The target was a DUF4314 domain-containing protein: MNKLLSCRYNMDTNRVEARFADGSAVAIDCVAIEDEYGSTPAQRAELDWLLCNRPLEYAQLVLGGEMEHYLSLGCDHGRLED

The starting binder was a nanobody, numbered here sequentially along its chain: QLQLVESGGGLVQPGGSLRLSCEASGFTLSNDNMGWYRQAPGKQRELVAYINGGGIEFYADSVKGRFTISRDNAKNTVYLQMNSLRPEDTAIYYCAKIEFRGGEILYDYWGKGTPVTVSS

Predicted complex (target, then binder):
Amino acid sequence: MNKLLSCRYNMDTNRVEARFADGSAVAIDCVAIEDEYGSTPAQRAELDWLLCNRPLEYAQLVLGGEMEHYLSLGCDHGRLED
Amino acid sequence: QLQLVESGGGLVQPGGSLRLSCEASGFTLSNDNMGWYRQAPGKQRELVAYINGGGIEFYADSVKGRFTISRDNAKNTVYLQMNSLRPEDTAIYYCAKIEFRGGEILYDYWGKGTPVTVSS
């Protein structure tokens, strides 16, 4: 069984490196994700919140193809009042 | 029973190109997460390219810019276009259908692999 072990943001490339238990890694281009899913300011704020606060969940949603559905349920953290 | 069948491997010189195919049988590939893995002798199997159910492509740094994963739902097939091949790309290449649950990758199905050798 292969697990997503860690995510690390690389400031030089603006990418999240998603690393699995078998030593494999893929890069997530954060700008590309924001361009794909962040149609509104609330959605962009939610993506930023996930990246900062739940980086593994961010990577899981991206890699699993579930980010659009996640954002459709609401952007609770996209309200920057919190 | 569900099957994934890889094809398109072979012997190629450095700098050459190959296109691998992974055809699904017994199920339809639309909206599935799919990955291409490779395993060189004595090494762990490693993910090289991945396409999620929404069609977004992800690559290992070692192949970025040289390999392209794609999906053709009409042909029920996932492809790996490999360009600018290097000897270190020599491996058996496997296609996998992936389910992502709770931070874990579950491999629903694997192919038997297609060998790729990059050598002068």

The site had three parts. The nanobody's CDR3 loop paired backbone to backbone with the target's N-terminus, around N2 and L4, and reached target F20. CDR2 and the nearby framework lay along the target strand from S24 to I28. Both loops also met the helix end and turn at target Q60 to G65. All structures and binding effects described here were computed, not measured.

The first candidate combined N33->F in CDR1 with F58->A in CDR2. N33 had only grazed target L63 and G64, while F58 had covered target V26, I28, V62 and L63. With both replacements, the predicted complex was far weaker than that of the parent, meaning the best design so far. No reliable pose emerged, so neither replacement could be singled out.

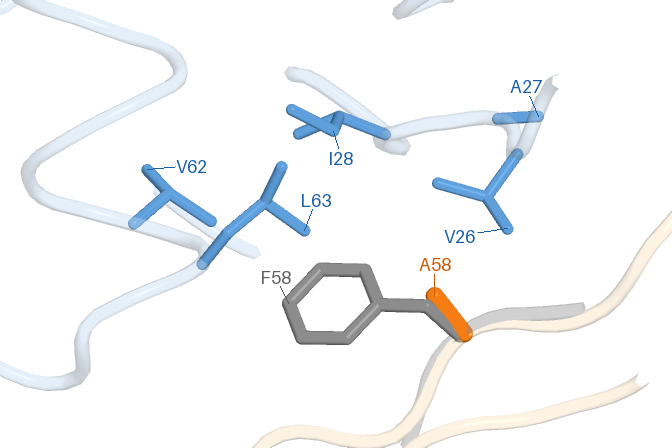
F58->A, laid onto the parent's pose near target V26, I28, V62 and L63, with the old side chain gray, the new one orange and target residues blue. These views use one predicted model apiece and draw its polar contacts as dashes; the text goes by what most predictions agree on, which may be fewer bonds.

Next came G53->K in CDR2 and G103->Y in CDR3. G53 had made no lasting contact, and G103 had shared a backbone hydrogen bond with target L4. The computed verdict was a greatly improved binder, which became the parent. K53 lay against target G64 to E66, forming a salt bridge with E66. Y103 kept the backbone bond and added packing against target L4, L56, E57 and Q60. Both side chains plausibly helped by reaching unused surface.

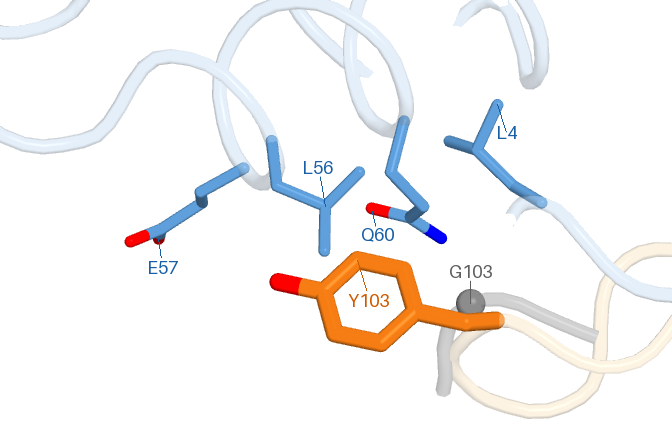
G103->Y beside target L4, L56, E57 and Q60.

F58->M and F100->N changed the ring over target V26 and I28 and the CDR3 ring on target Q60, L63 and G64. The pair was expected to leave the binder holding far less tightly. No dependable pose was found, though polar asparagine may have suited the greasy surface around target L63 poorly.

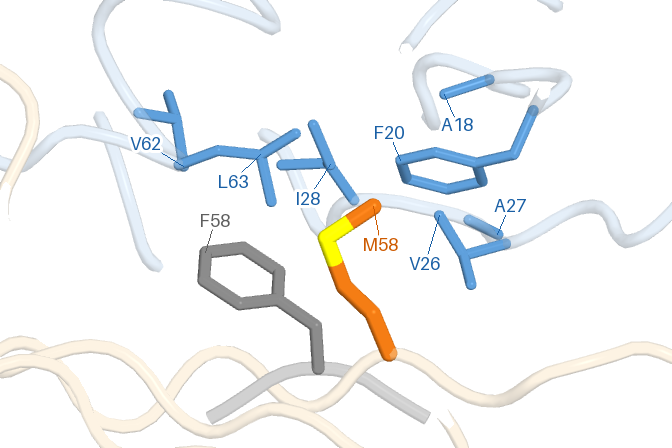
F58->M among target F20, V26, I28, V62 and L63.

N52->T altered a CDR2 residue that had hydrogen-bonded to the backbone of target V62 and touched G65. This variant showed far poorer predicted binding. T52 rested on target L63 without that bond, and a new bond from binder N33 to target G64 did not compensate. Asparagine's longer amide probably reached a backbone partner that threonine could not.

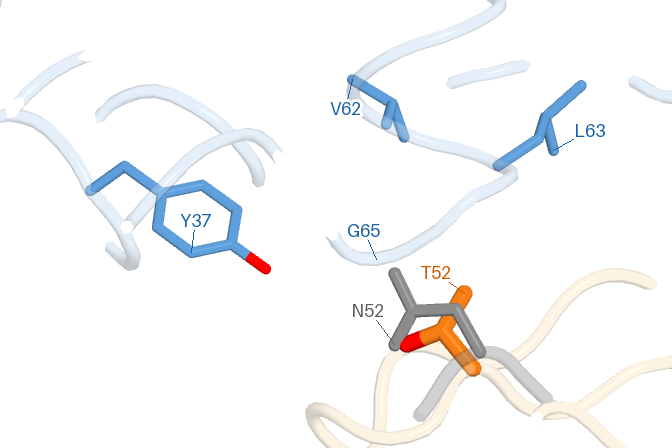
N52->T near target Y37, V62, L63 and G65.

K53->R exchanged the lysine paired with target E66. The thing to know is that it left the modelled interaction about the same, so the parent stayed. Arginine kept the salt bridge and hydrogen-bonded to the backbone of target G64, suggesting that either long, positive side chain served here.

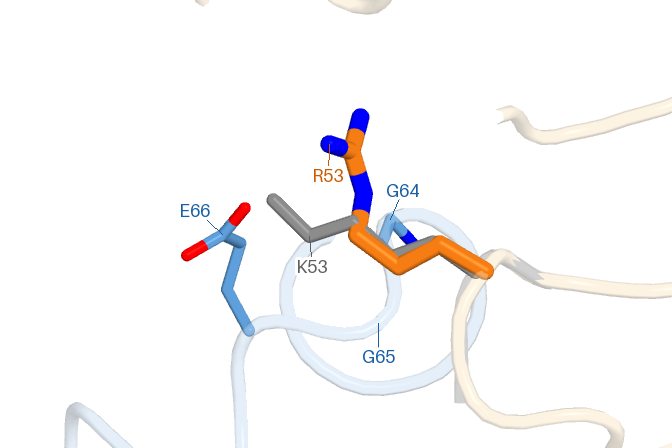
K53->R at target G64, G65 and E66.

Another candidate carried K53->Y, E104->L and I105->Q. K53 had paired with target E66. In CDR3, E104 had touched target M1, and I105 had lain against target N2, K3 and F20. Against the parent, it lost heavily on predicted affinity. There was no trustworthy pose, but removing a charge pair and putting a polar group beside target F20 were both plausible costs.

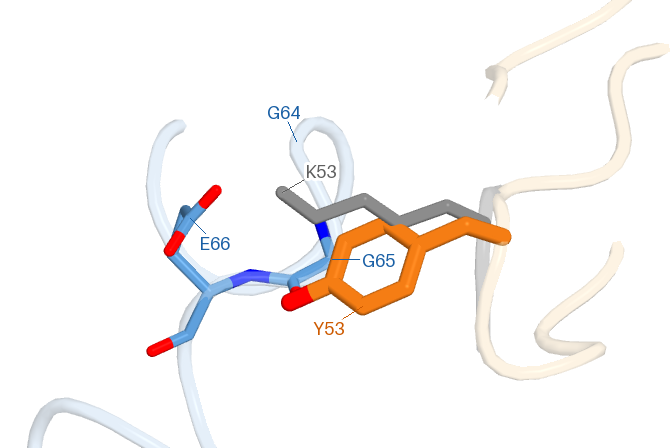
K53->Y, laid onto the parent's pose by target G64, G65 and E66.

Y103->I and Y107->W replaced CDR3 tyrosines, the former spread over target L4, L56, E57 and Q60, the latter hydrogen-bonded to target N2. When they were introduced, the modelled complex was much weaker. I103 kept its backbone bond but packed only against target L56, and W107 found no stable partner. Lost coverage and the missing hydrogen bond may both have mattered.

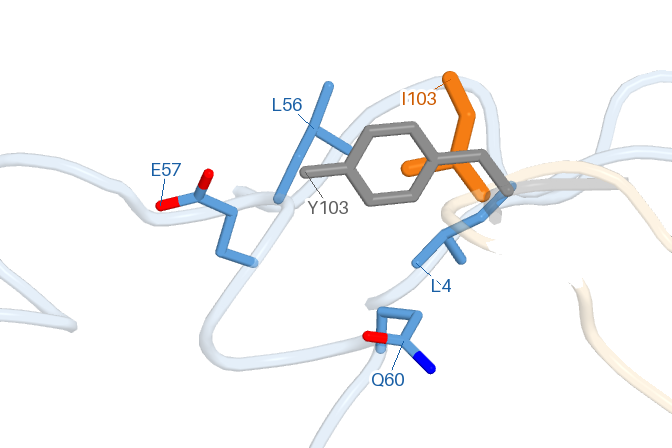
Y103->I beside target L4, L56, E57 and Q60.

N52->T was then paired with I105->L, changing the residues at the target's V62 backbone and F20 ring. The predicted verdict was a badly impaired binder. L105 kept its contacts with target N2 and F20, though not K3, while T52 again lacked the bond to target V62. Given its effect alone, threonine was the likelier cause.

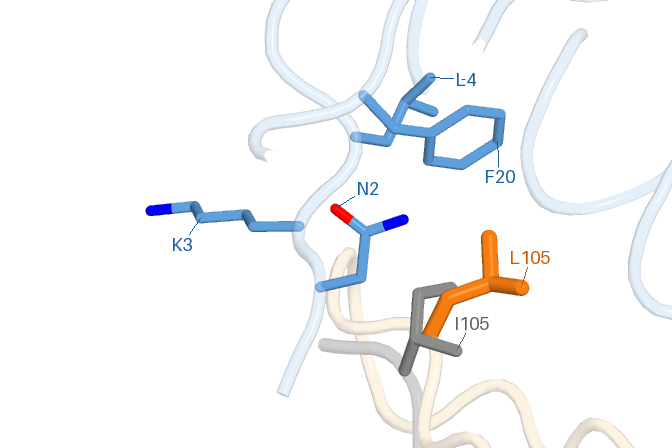
I105->L against target N2, K3, L4 and F20.

E104->A trimmed a side chain whose only partner had been target M1. By prediction, it left the binder gripping far less tightly, with no reliable pose. That modest contact did not explain so large an effect, although the glutamate may have supported the loop's shape or charge balance.

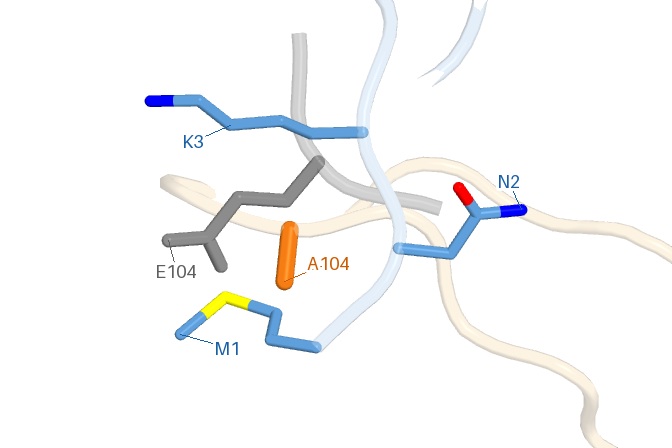
E104->A, laid onto the parent's pose near target M1, N2 and K3.

Y50->P, Y59->W and F100->L came together. In CDR2, Y50 had hydrogen-bonded to the backbone of target L63, and Y59 had paired with that of target A27. F100 had covered target Q60, L63 and G64. The variant showed much poorer computed binding and no convincing pose. Proline, which lacks tyrosine's hydroxyl and can distort a strand, was a reasonable suspect.

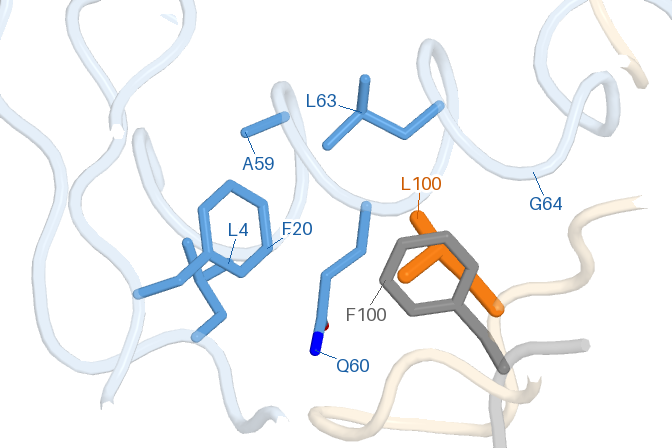
F100->L among target L4, F20, Q60, L63 and G64.

N52->T, K53->R and I105->L revisited the contacts with target V62, E66 and F20, respectively. The main point is that the combination sharply weakened the predicted interaction. Its pose was uncertain, but the result matched the earlier candidates carrying T52.

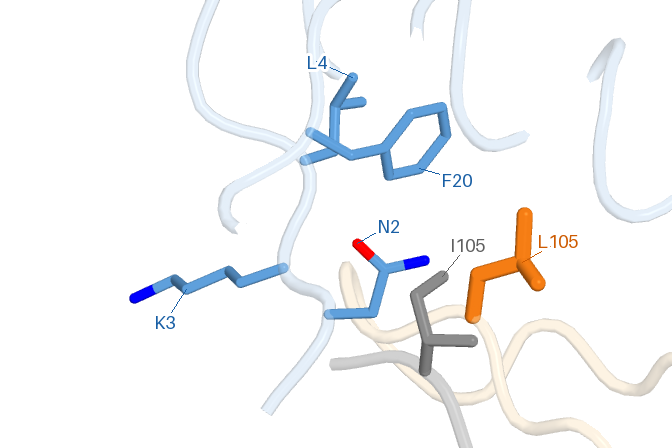
I105->L near target N2, K3, L4 and F20.

Y50->A, Y103->F and I105->A changed residues that had met target L63, the target helix around E57, and target F20, respectively. This candidate fell far behind the parent on predicted affinity. A50 lost contact, F103 packed only against target L56, and A105 packed only against target F20. The backbone bonds at 103 and 105 survived, suggesting that backbone pairing needed side-chain support.

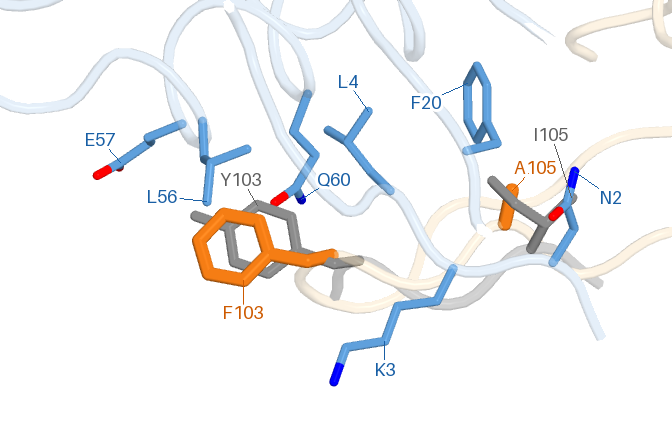
Y103->F and I105->A with target N2, L4, F20, L56, E57 and Q60.

N52->I, K53->S and E104->Y replaced the partners of target V62, E66 and M1. With these in place, the computed complex was far weaker. I52 touched target L63 without a hydrogen bond, and S53 made no lasting contact. Y104 reached target M1 and K3, apparently too little to offset the lost polar bonds in CDR2.

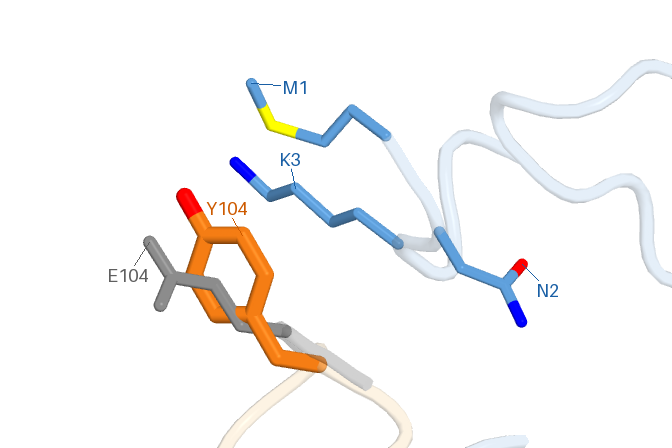
E104->Y beside target M1, N2 and K3.

G54->S, R101->S and I105->L followed. Neither G54 in CDR2 nor R101 in CDR3 had steadily touched the target, whereas I105 had met target N2, K3 and F20. The modelled verdict was an improved binder, and all three replacements passed into the parent. S54 hydrogen-bonded to the backbone of target G65, S101 stayed free, and L105 kept isoleucine's contacts. The new bond was a plausible explanation, though it was not tested alone.

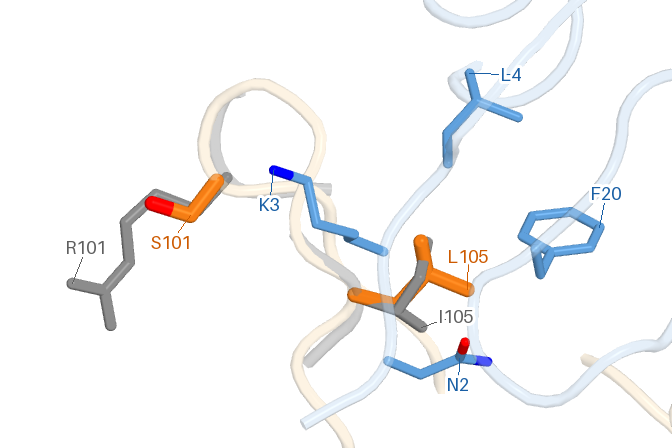
I105->L and R101->S with target N2, K3, L4 and F20.

N33->S and Y107->R altered residues that had rested on target G64 and bonded to target N2, respectively. They were predicted to leave the binder much more loosely attached. S33 merely brushed target L63, and R107 had no stable contact. These small contacts may have helped seat CDR3, which also lost packing against target K3 and L4.

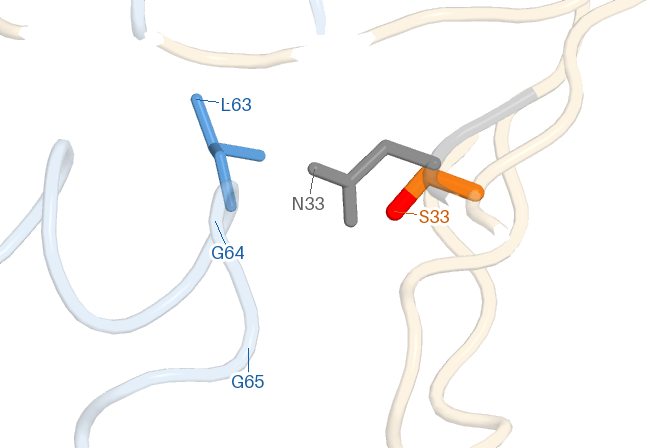
N33->S near target L63, G64 and G65.

F58->A was now tried alone, removing the ring from target V26, I28, V62 and L63. The variant showed better predicted binding and became the parent. A58 still touched target V26 and I28. Binder N33 gained a hydrogen bond to the backbone of target G64, binder N52 gained one to target Y37, and binder S54 reached target E36. Less bulk probably let the neighbouring residues settle closer. The first candidate's result may therefore have reflected N33->F, or its different parent.

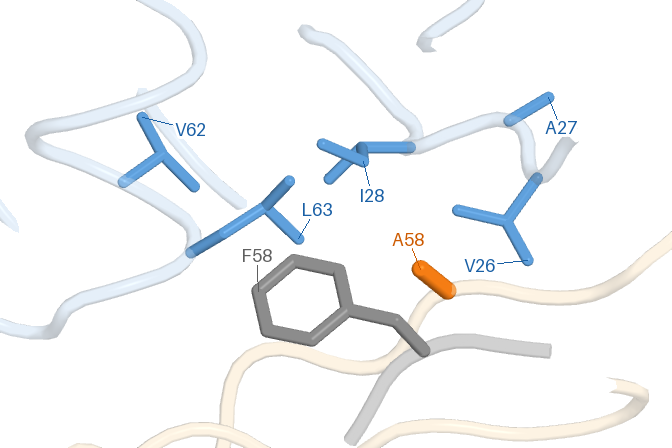
F58->A over target V26, I28, V62 and L63.

The next candidate held S54->V, A58->F and G102->Y. S54 had by now bonded to target Y37, A58 had touched target V26 and I28, and the backbone of G102 in CDR3 had bonded to target Q60. What matters is that the set greatly weakened the computed interaction. F58 regained its old contacts, but V54 only touched target G65, Y102 scarcely met target Q60, and binder N33 let go of target G64. Lost hydrogen bonds likely outweighed the added packing.

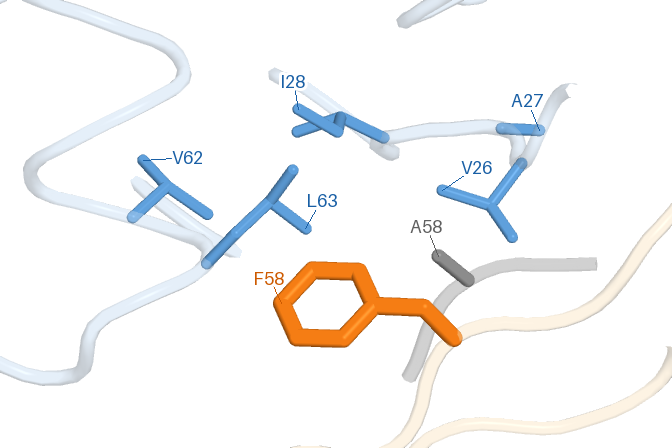
A58->F over target V26, I28, V62 and L63.

Y59->F and F100->L changed the backbone partner of target A27 and the ring then lying on target L4, L63 and G64. The candidate roughly tied with the parent on predicted affinity and was not kept. F59 preserved the backbone bond, and L100 covered target Q60, L63 and G64. Apparently neither the hydroxyl at 59 nor the ring at 100 was essential.

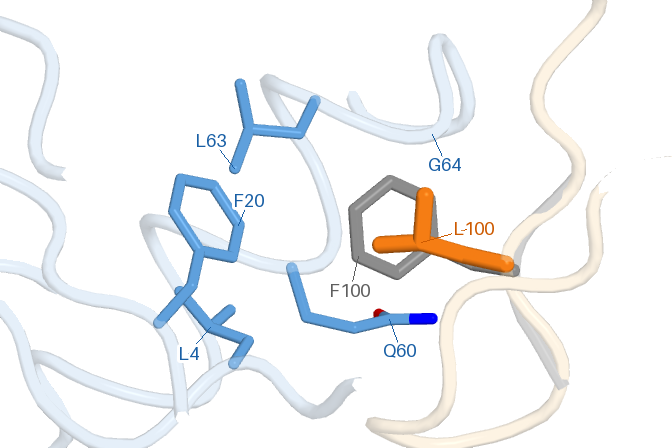
F100->L beside target L4, F20, Q60, L63 and G64.

Y59->P, G102->V and Y107->V replaced residues hydrogen-bonded to target A27, Q60 and N2, respectively. Once they were introduced, the predicted complex was much weaker. P59 retained a backbone bond to target A27, but V102 only skimmed target Q60 and V107 lost contact. The missing CDR3 bonds offered a likely reason, although strain from proline could not be excluded.

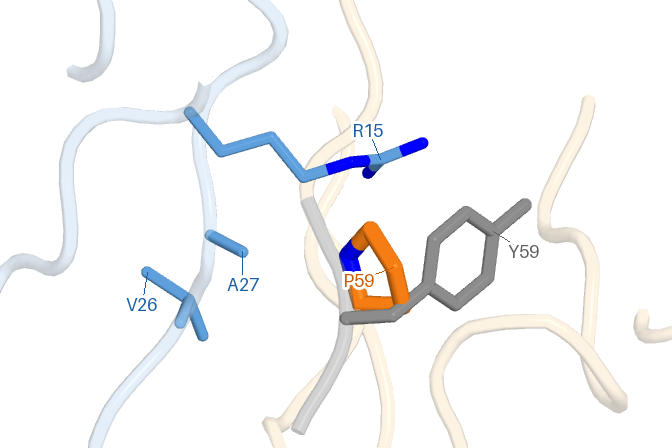
Y59->P near target R15, V26 and A27.

The best design carried G53->K, G54->S, F58->A, R101->S, G103->Y and I105->L, and was predicted to bind far better than the start: QLQLVESGGGLVQPGGSLRLSCEASGFTLSNDNMGWYRQAPGKQRELVAYINKSGIEAYADSVKGRFTISRDNAKNTVYLQMNSLRPEDTAIYYCAKIEFSGYELLYDYWGKGTPVTVSS

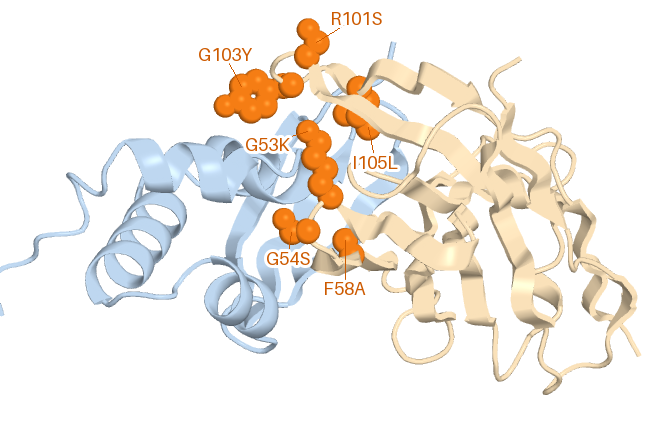
The final complex, with the target pale blue, the binder pale orange and side chains that differ from the start as orange spheres.

For this target, the predictions favored a CDR3 whose backbone at 103 and 105 paired with target L4 and N2. Supporting it were tyrosine at 103 against the target helix, leucine or isoleucine at 105 against target F20, and phenylalanine or leucine at 100. They also favored keeping binder E104 and, on evidence from combined replacements only, N33, Y50, G102 and Y107.

In CDR2, they favored asparagine at 52 for the target's V62 backbone, lysine or arginine at 53 for target E66, a small polar serine at 54, alanine at 58, and backbone pairing between 59 and target A27. The clearest things to avoid were threonine at 52 and alanine at 104. Less certainly, the predictions argued against bulk at 33 or 102, proline at 50, and polar side chains at 100 or 105.